# Mutating a minibinder against a proteasome beta subunit

The starting design was an 88-residue minibinder that laid two helices against its target, a proteasome beta subunit.

Target sequence: MAGGMECLIGMKFDSFVILAHDNSAGRSVLMMKQDQDKLVRLDDRLGMVVCGEAGDTAYFGEYIQKNVALYRVRNGYELSPHAAANFTRLELAESIRSRSPQAVNLLLGGFDAKEAKTHLYYLDYLGTMADVPYGAHGYGSYFTLGTLDRYHRPDMSEEEGVHLLEKCVREIQLRFLINLASFSYYIISTEGFSDRRIITVGDIKTADKMTSETPAAMATS

Starting design: GDARAEHQQAFAEIIRAVQRMLLRMFQEGLFDDTEEASRFRRAIERELLREFERHGGDADELRERAREIRRRNLREYLGDDAFEDFLD

Predicted structure:
Amino acid sequence: MAGGMECLIGMKFDSFVILAHDNSAGRSVLMMKQDQDKLVRLDDRLGMVVCGEAGDTAYFGEYIQKNVALYRVRNGYELSPHAAANFTRLELAESIRSRSPQAVNLLLGGFDAKEAKTHLYYLDYLGTMADVPYGAHGYGSYFTLGTLDRYHRPDMSEEEGVHLLEKCVREIQLRFLINLASFSYYIISTEGFSDRRIITVGDIKTADKMTSETPAAMATS
Amino acid sequence: GDARAEHQQAFAEIIRAVQRMLLRMFQEGLFDDTEEASRFRRAIERELLREFERHGGDADELRERAREIRRRNLREYLGDDAFEDFLD
């Protein structure tokens, strides 16, 4: 049995998208293995972070990746982020009606070079798709969406976006208190993907706290 | 420590049970569409997250409250007759 709990966070900005995930894997919340990459790259400026049943996430991620690549080869141009999201949703919707539903949740996003525009889509295993400025899956979604509602602005810089992500991670740690050692994130822009970056628990600077939004009691759970 | 880890593991098991319930409800045609199913899922999970936060360190209490939350939400959604039929 997969014993880990998972969290996905996504944020869309005017010129870039952040896709983030916790690094837990395996059967133990004590986390002897804490470095699992949950990003699936679909194209040069398009990716998704996935979570769910372990076998399902690997299979489904690879399936979508291969079909997006095949589309590009057959047609001579890449799928748009919207088209990739709709294909992914259709596959999830067909899966729920099958004998072996794929229990996968995901955030799909990136930069559409033709439109010069960022996109972020929330998808769940029940076949829902929503175009969102930010989204989350898993145990941290309750704690982070309020913070994102309050602080997210589309015109944030990459540094500001990463600081917002760090605040979300800290709120998860303070309130949910799982054996979560780290999160990974990627920045996707017209330049493509950043390298994989890590946020470890304790790296969040005190100067970044949002005192007007986080009551002292909530910050010390 | 061990109580916290046990509490977190119980929450993961509870979420998986909700997933199984929702998949069964969907396959039995009990939702009008996927959006309705997803709203129902999110409402239950939000309530469960609140209980997880409230009862840290007590996995047995969490399991009992989760059962109550799941049954109440299911009954409210389906109505009394369909709820009893669904329970087996």

On helix 1, binder R4 met target L177, while Q19, L23, F26 and Q27 covered the area around target I96 and Y125. Helix 2 ran from the target's D124–T128 stretch to its Y139 and Y142, with salt bridges from binder R41 to target D124 and binder E53 to target R175.

All structures and outcomes here came from computational prediction, not from measurement. Each variant was compared with the working design, the best one up to that point.

## 1. Position 38

Changing S to L at position 38 came out behind in the prediction. This helix 2 serine had hydrogen-bonded to target D124 and T128. Leucine is bulkier and has no hydroxyl, which may explain why the variant could not be placed reliably.

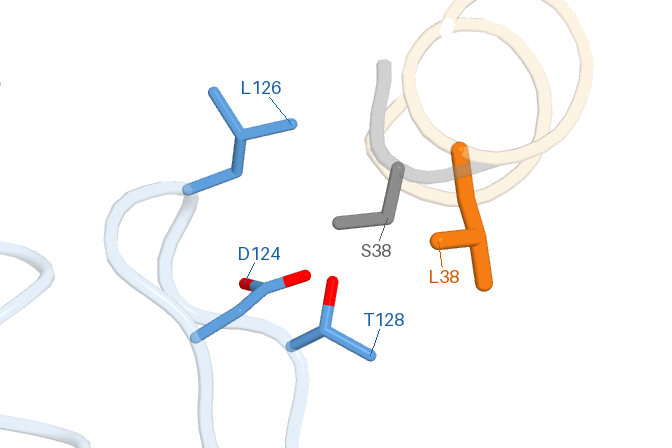
S to L at position 38 near target D124, L126 and T128, with the old side chain gray, the new one orange and target residues blue. These views use one predicted model apiece and draw its polar contacts as dashes; some don't hold up in repeat predictions, and the text doesn't count them.

## 2. Position 4

With R to K at position 4, the prediction was about level. Arginine had rested against target L177, whereas lysine kept the positive charge without any lasting contact. That contact seemed dispensable, and arginine stayed.

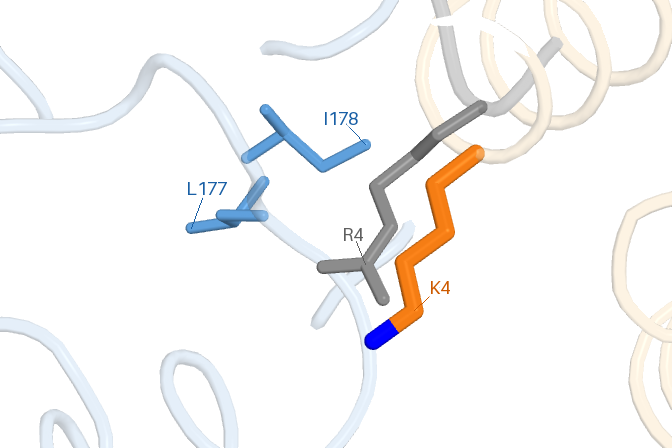
R to K at position 4, with target L177 and I178.

## 3. Position 52

F to I at position 52, on helix 2, finished behind. Isoleucine sat against target F176, which phenylalanine had only grazed, and binder Q8 gained a hydrogen bond to the backbone of target N179. These gains do not explain the setback.

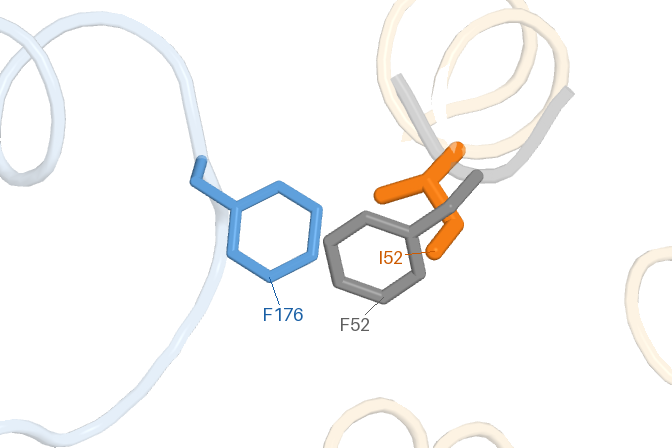
F to I at position 52, with target F176.

## 4. Position 4

R to M at position 4 fell far behind. Arginine's contact with target L177 gave way to an uncertain binding arrangement. Since lysine had been tolerated, the lost charge may have mattered more than the lost contact.

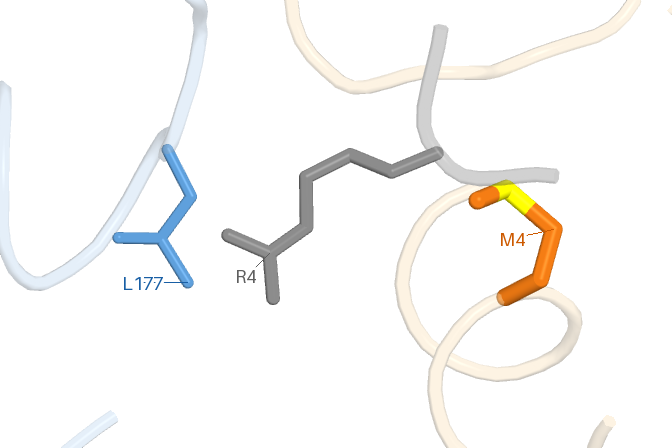
R to M at position 4, overlaid on the earlier design's pose, with target L177.

## 5. Positions 19 and 52

Pairing Q to I at position 19 with F to S at position 52 left the variant far behind. Binder Q19 had leaned on target Y125 and F52 had brushed F176, but the new complex was too uncertain to read. Either mutation, or both, could have been responsible.

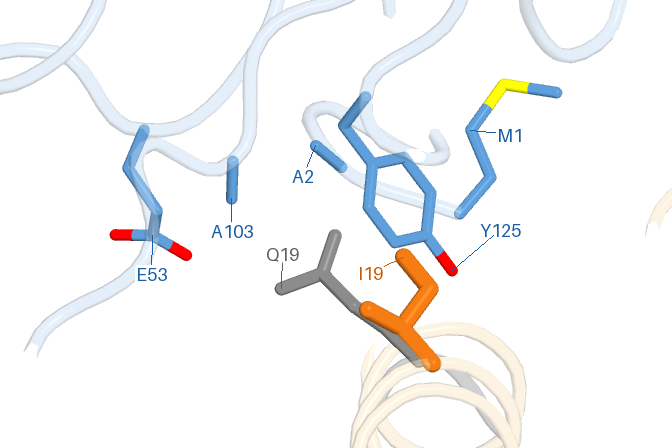
Q to I at position 19, with target M1, A2, E53, A103 and Y125.

## 6. Positions 4 and 8

R to L at position 4, together with Q to D at position 8, came out behind. Leucine only skimmed target L177. Aspartate kept glutamine's faint contacts with target M5 and F176–I178, but not V29. A negative charge beside this hydrophobic patch may have been costly, though its effect was not isolated.

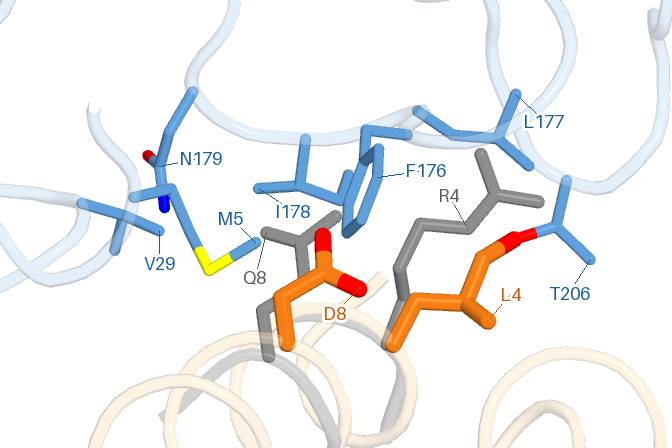
R to L at position 4 and Q to D at position 8, with target M5, V29 and F176–N179.

## 7. Positions 9 and 11

The prediction put Q to T at position 9 plus F to K at position 11 far behind. Binder Q9 had glanced off target M1, and F11 had no persistent partner. The variant had no dependable placement, and those sparse contacts do not reveal why.

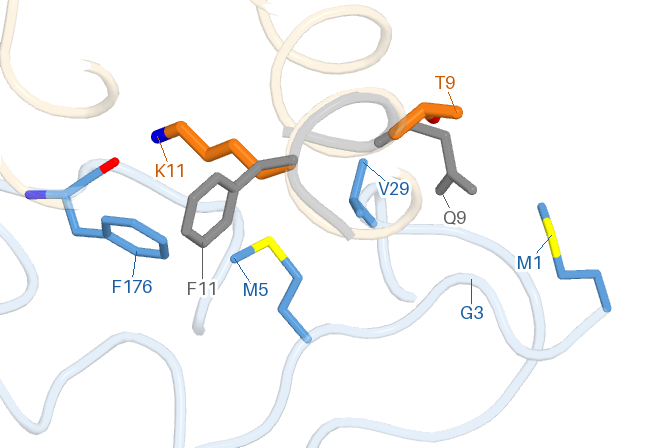
Q to T at position 9 and F to K at position 11, overlaid on the earlier pose, with target M1, M5 and F176.

## 8. Position 11

F to L at position 11 ended roughly even. Neither hydrophobic side chain touched the target consistently, so the ring appeared replaceable. The working design kept phenylalanine.

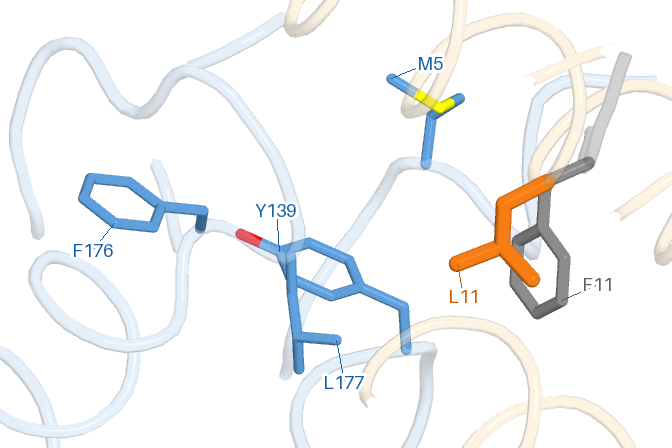
F to L at position 11, with target M5, Y139, F176 and L177.

## 9. Position 23

L to W at position 23 made little difference. Tryptophan retained leucine's contact with target I96 and traded Y125 for P101, while binder F26 reached target L126 and binder F52 reached L177. The site evidently had room for a larger residue, but the mutation was not kept.

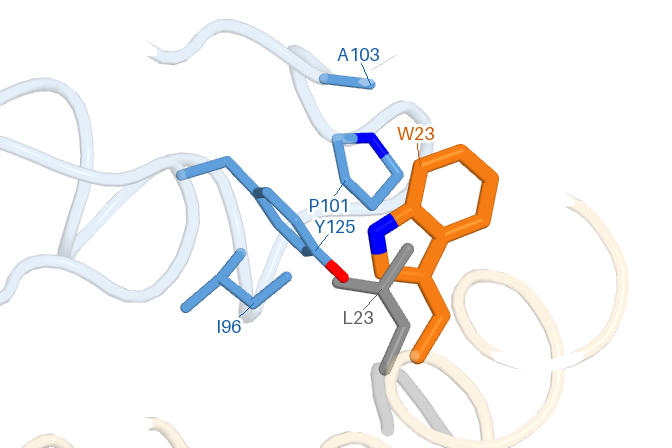
L to W at position 23, with target I96, P101, A103 and Y125.

## 10. Position 11

F to I at position 11 came out behind, although isoleucine lightly touched target M5 where phenylalanine had made no regular contact. Isoleucine branches next to the backbone and suits helices less well than leucine, a possible reason for their different outcomes.

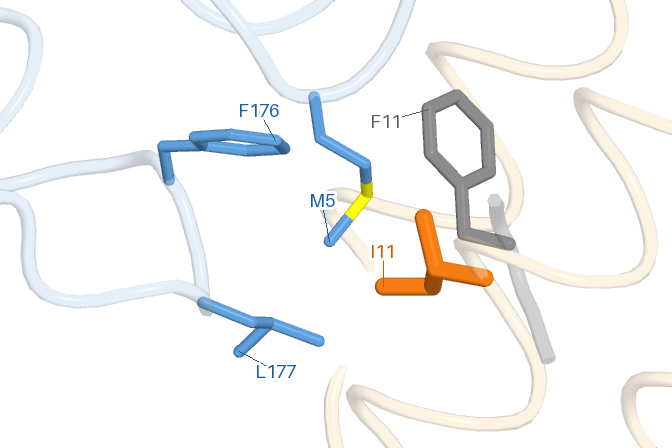
F to I at position 11, with target M5, F176 and L177.

## 11. Position 16

Replacing R with I at position 16 put the variant far behind, without a trustworthy modelled complex. This helix 1 arginine had lightly contacted target M1, A2 and E53. Its positive charge may have complemented that glutamate even without a salt bridge.

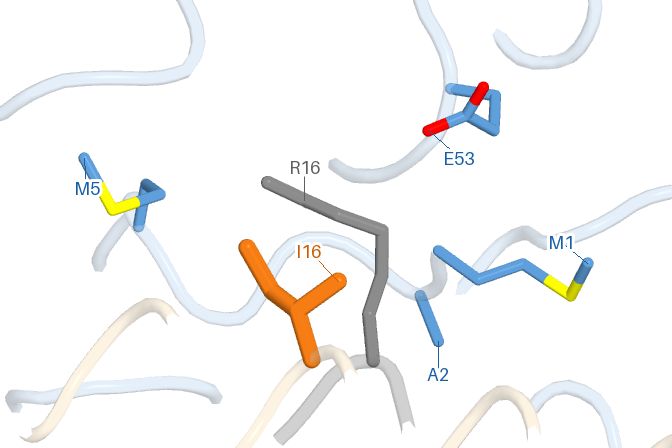
R to I at position 16, with target M1, A2, M5 and E53.

## 12. Positions 11 and 13

F to V at position 11, combined with E to Q at position 13, landed behind. Valine made a new contact with target M5, while glutamine lost glutamate's light touch on M1. Binder F26 reached target L126, but binder Q27 lost its hydrogen bond to the target's S98 backbone. Valine branches like isoleucine and might share its drawback, though either mutation could have contributed.

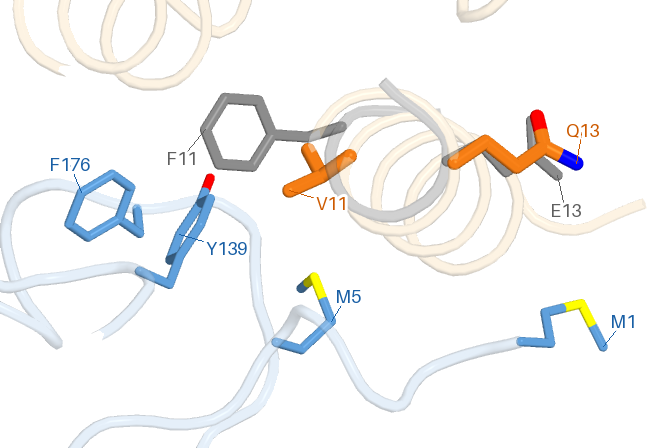
F to V at position 11 and E to Q at position 13, with target M1, M5, Y139 and F176.

## 13. Position 41

R to W at position 41 came out far behind. Arginine had formed a salt bridge with target D124 while lying along Y125 and L126. A rigid, neutral ring cannot supply that charge pairing, which probably helps explain why no convincing complex emerged.

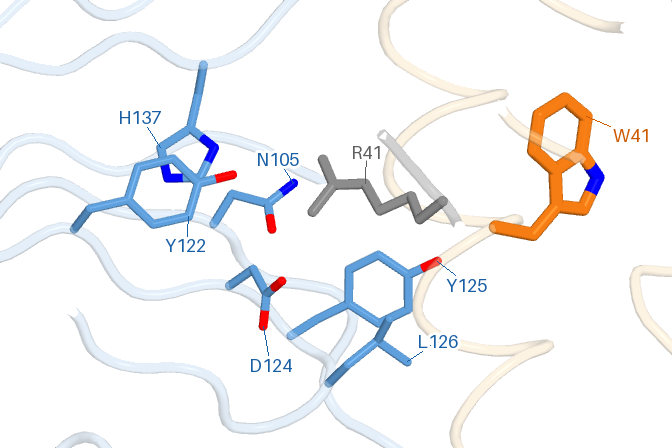
R to W at position 41, overlaid on the earlier pose, with target Y122, D124, Y125 and L126.

## 14. Position 19

Q to R at position 19 came out ahead in the prediction. Arginine preserved glutamine's contact with target Y125, extended to A103 and formed a salt bridge with target E53. Its length and charge seemed to suit a site offering both an aromatic surface and an acid. This variant became the working design.

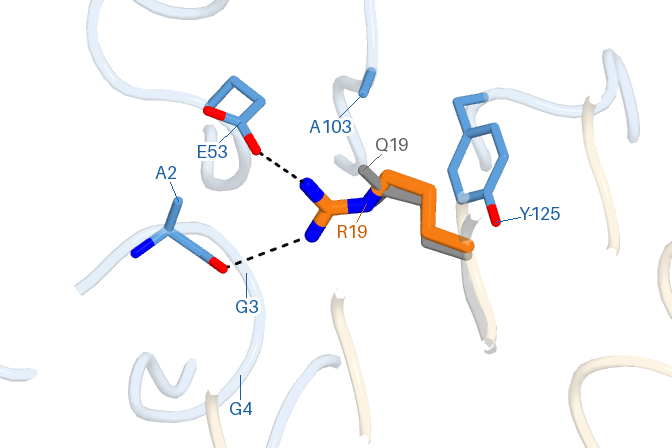
Q to R at position 19, with target E53, A103 and Y125.

## 15. Position 34

T to H at position 34 moved ahead and was kept alongside R19. On helix 2, threonine had touched target L126 and bonded to T128 through its own backbone. Histidine instead lay against target A93 and G127 and hydrogen-bonded to the L126 backbone, apparently a good use of a flat, polar ring. Binder E35 replaced S38 as a hydrogen-bond partner of target T128, and binder L22 gained contact with target L126.

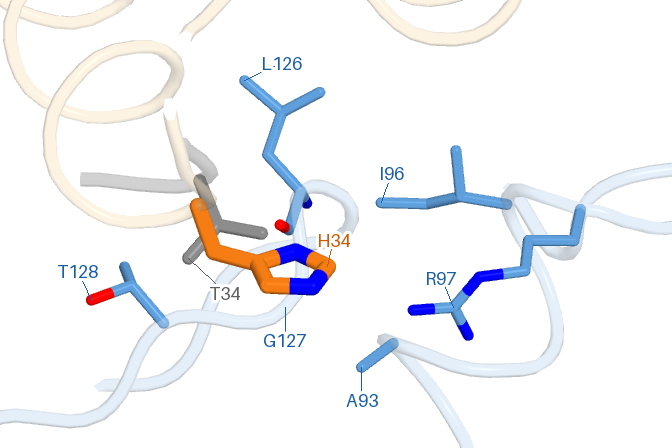
T to H at position 34, with target A93, L126, G127 and T128.

## 16. Positions 17 and 49

Together, A to T at position 17 and L to F at position 49 came out ahead. Position 17 had no stable target contact before or after. On helix 2, phenylalanine kept leucine's contacts with target Y139 and Y142, left F176, and added G4 and G138. A ring plausibly suits these tyrosines and glycines, but neither mutation was tested alone. Both were carried forward.

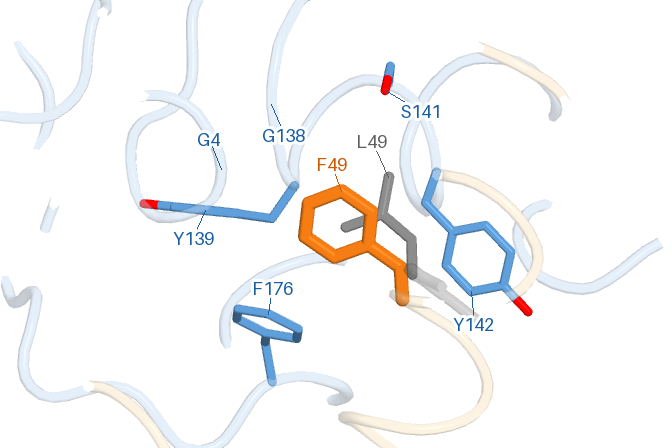
L to F at position 49, with target G4, G138, Y139, Y142 and F176.

## 17. Position 22

L to A at position 22 dropped far behind, leaving the binder's placement in doubt. Leucine had nestled against target L126. Alanine was probably too short to maintain that hydrophobic contact, or to support the binder's own core.

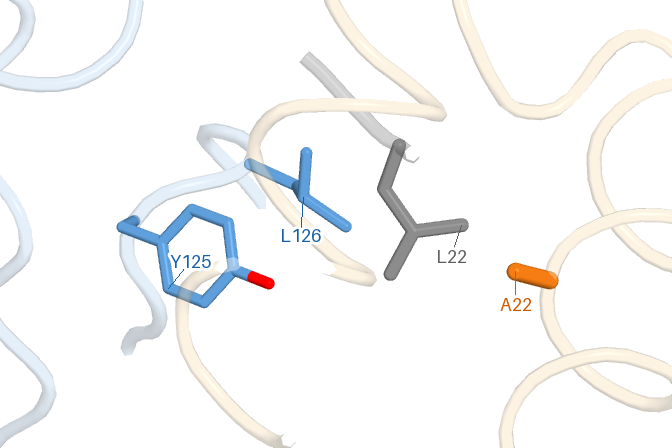
L to A at position 22, overlaid on the earlier pose, with target Y125 and L126.

## The final design

Variant 16 was the best overall, carrying T17, R19, H34 and F49. It came out far ahead of the start, with a confidently predicted interface.

Final design: GDARAEHQQAFAEIIRTVRRMLLRMFQEGLFDDHEEASRFRRAIERELFREFERHGGDADELRERAREIRRRNLREYLGDDAFEDFLD

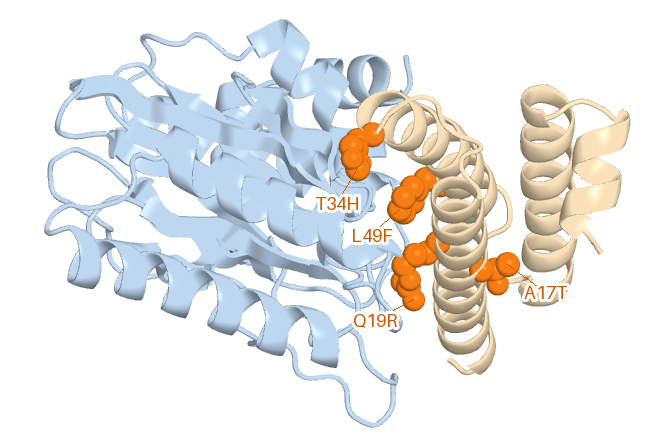
The final complex, with the target pale blue, the binder pale orange and side chains that differ from the start as orange spheres.

## What the predictions favor

The predictions favor arginine at binder positions 19 and 41, paired with target E53 and D124, and histidine at 34 along the target's L126 backbone. They also favor small, polar S38 beside target D124 and substantial hydrophobic L22 against target L126.

The final model places binder L23 and F26 against target I96, F49 against the target's tyrosines, and F52 against target M5, F176 and I178. Binder E53 retains its salt bridge to target R175.

The changes to avoid are hydrophobic replacements for binder R4, R16, S38 or R41, alanine at 22, and isoleucine at 11 or 52. Extra contacts alone did not ensure better predicted binding. The clearest single-mutation gains came from side chains that combined packing with a salt bridge or hydrogen bond.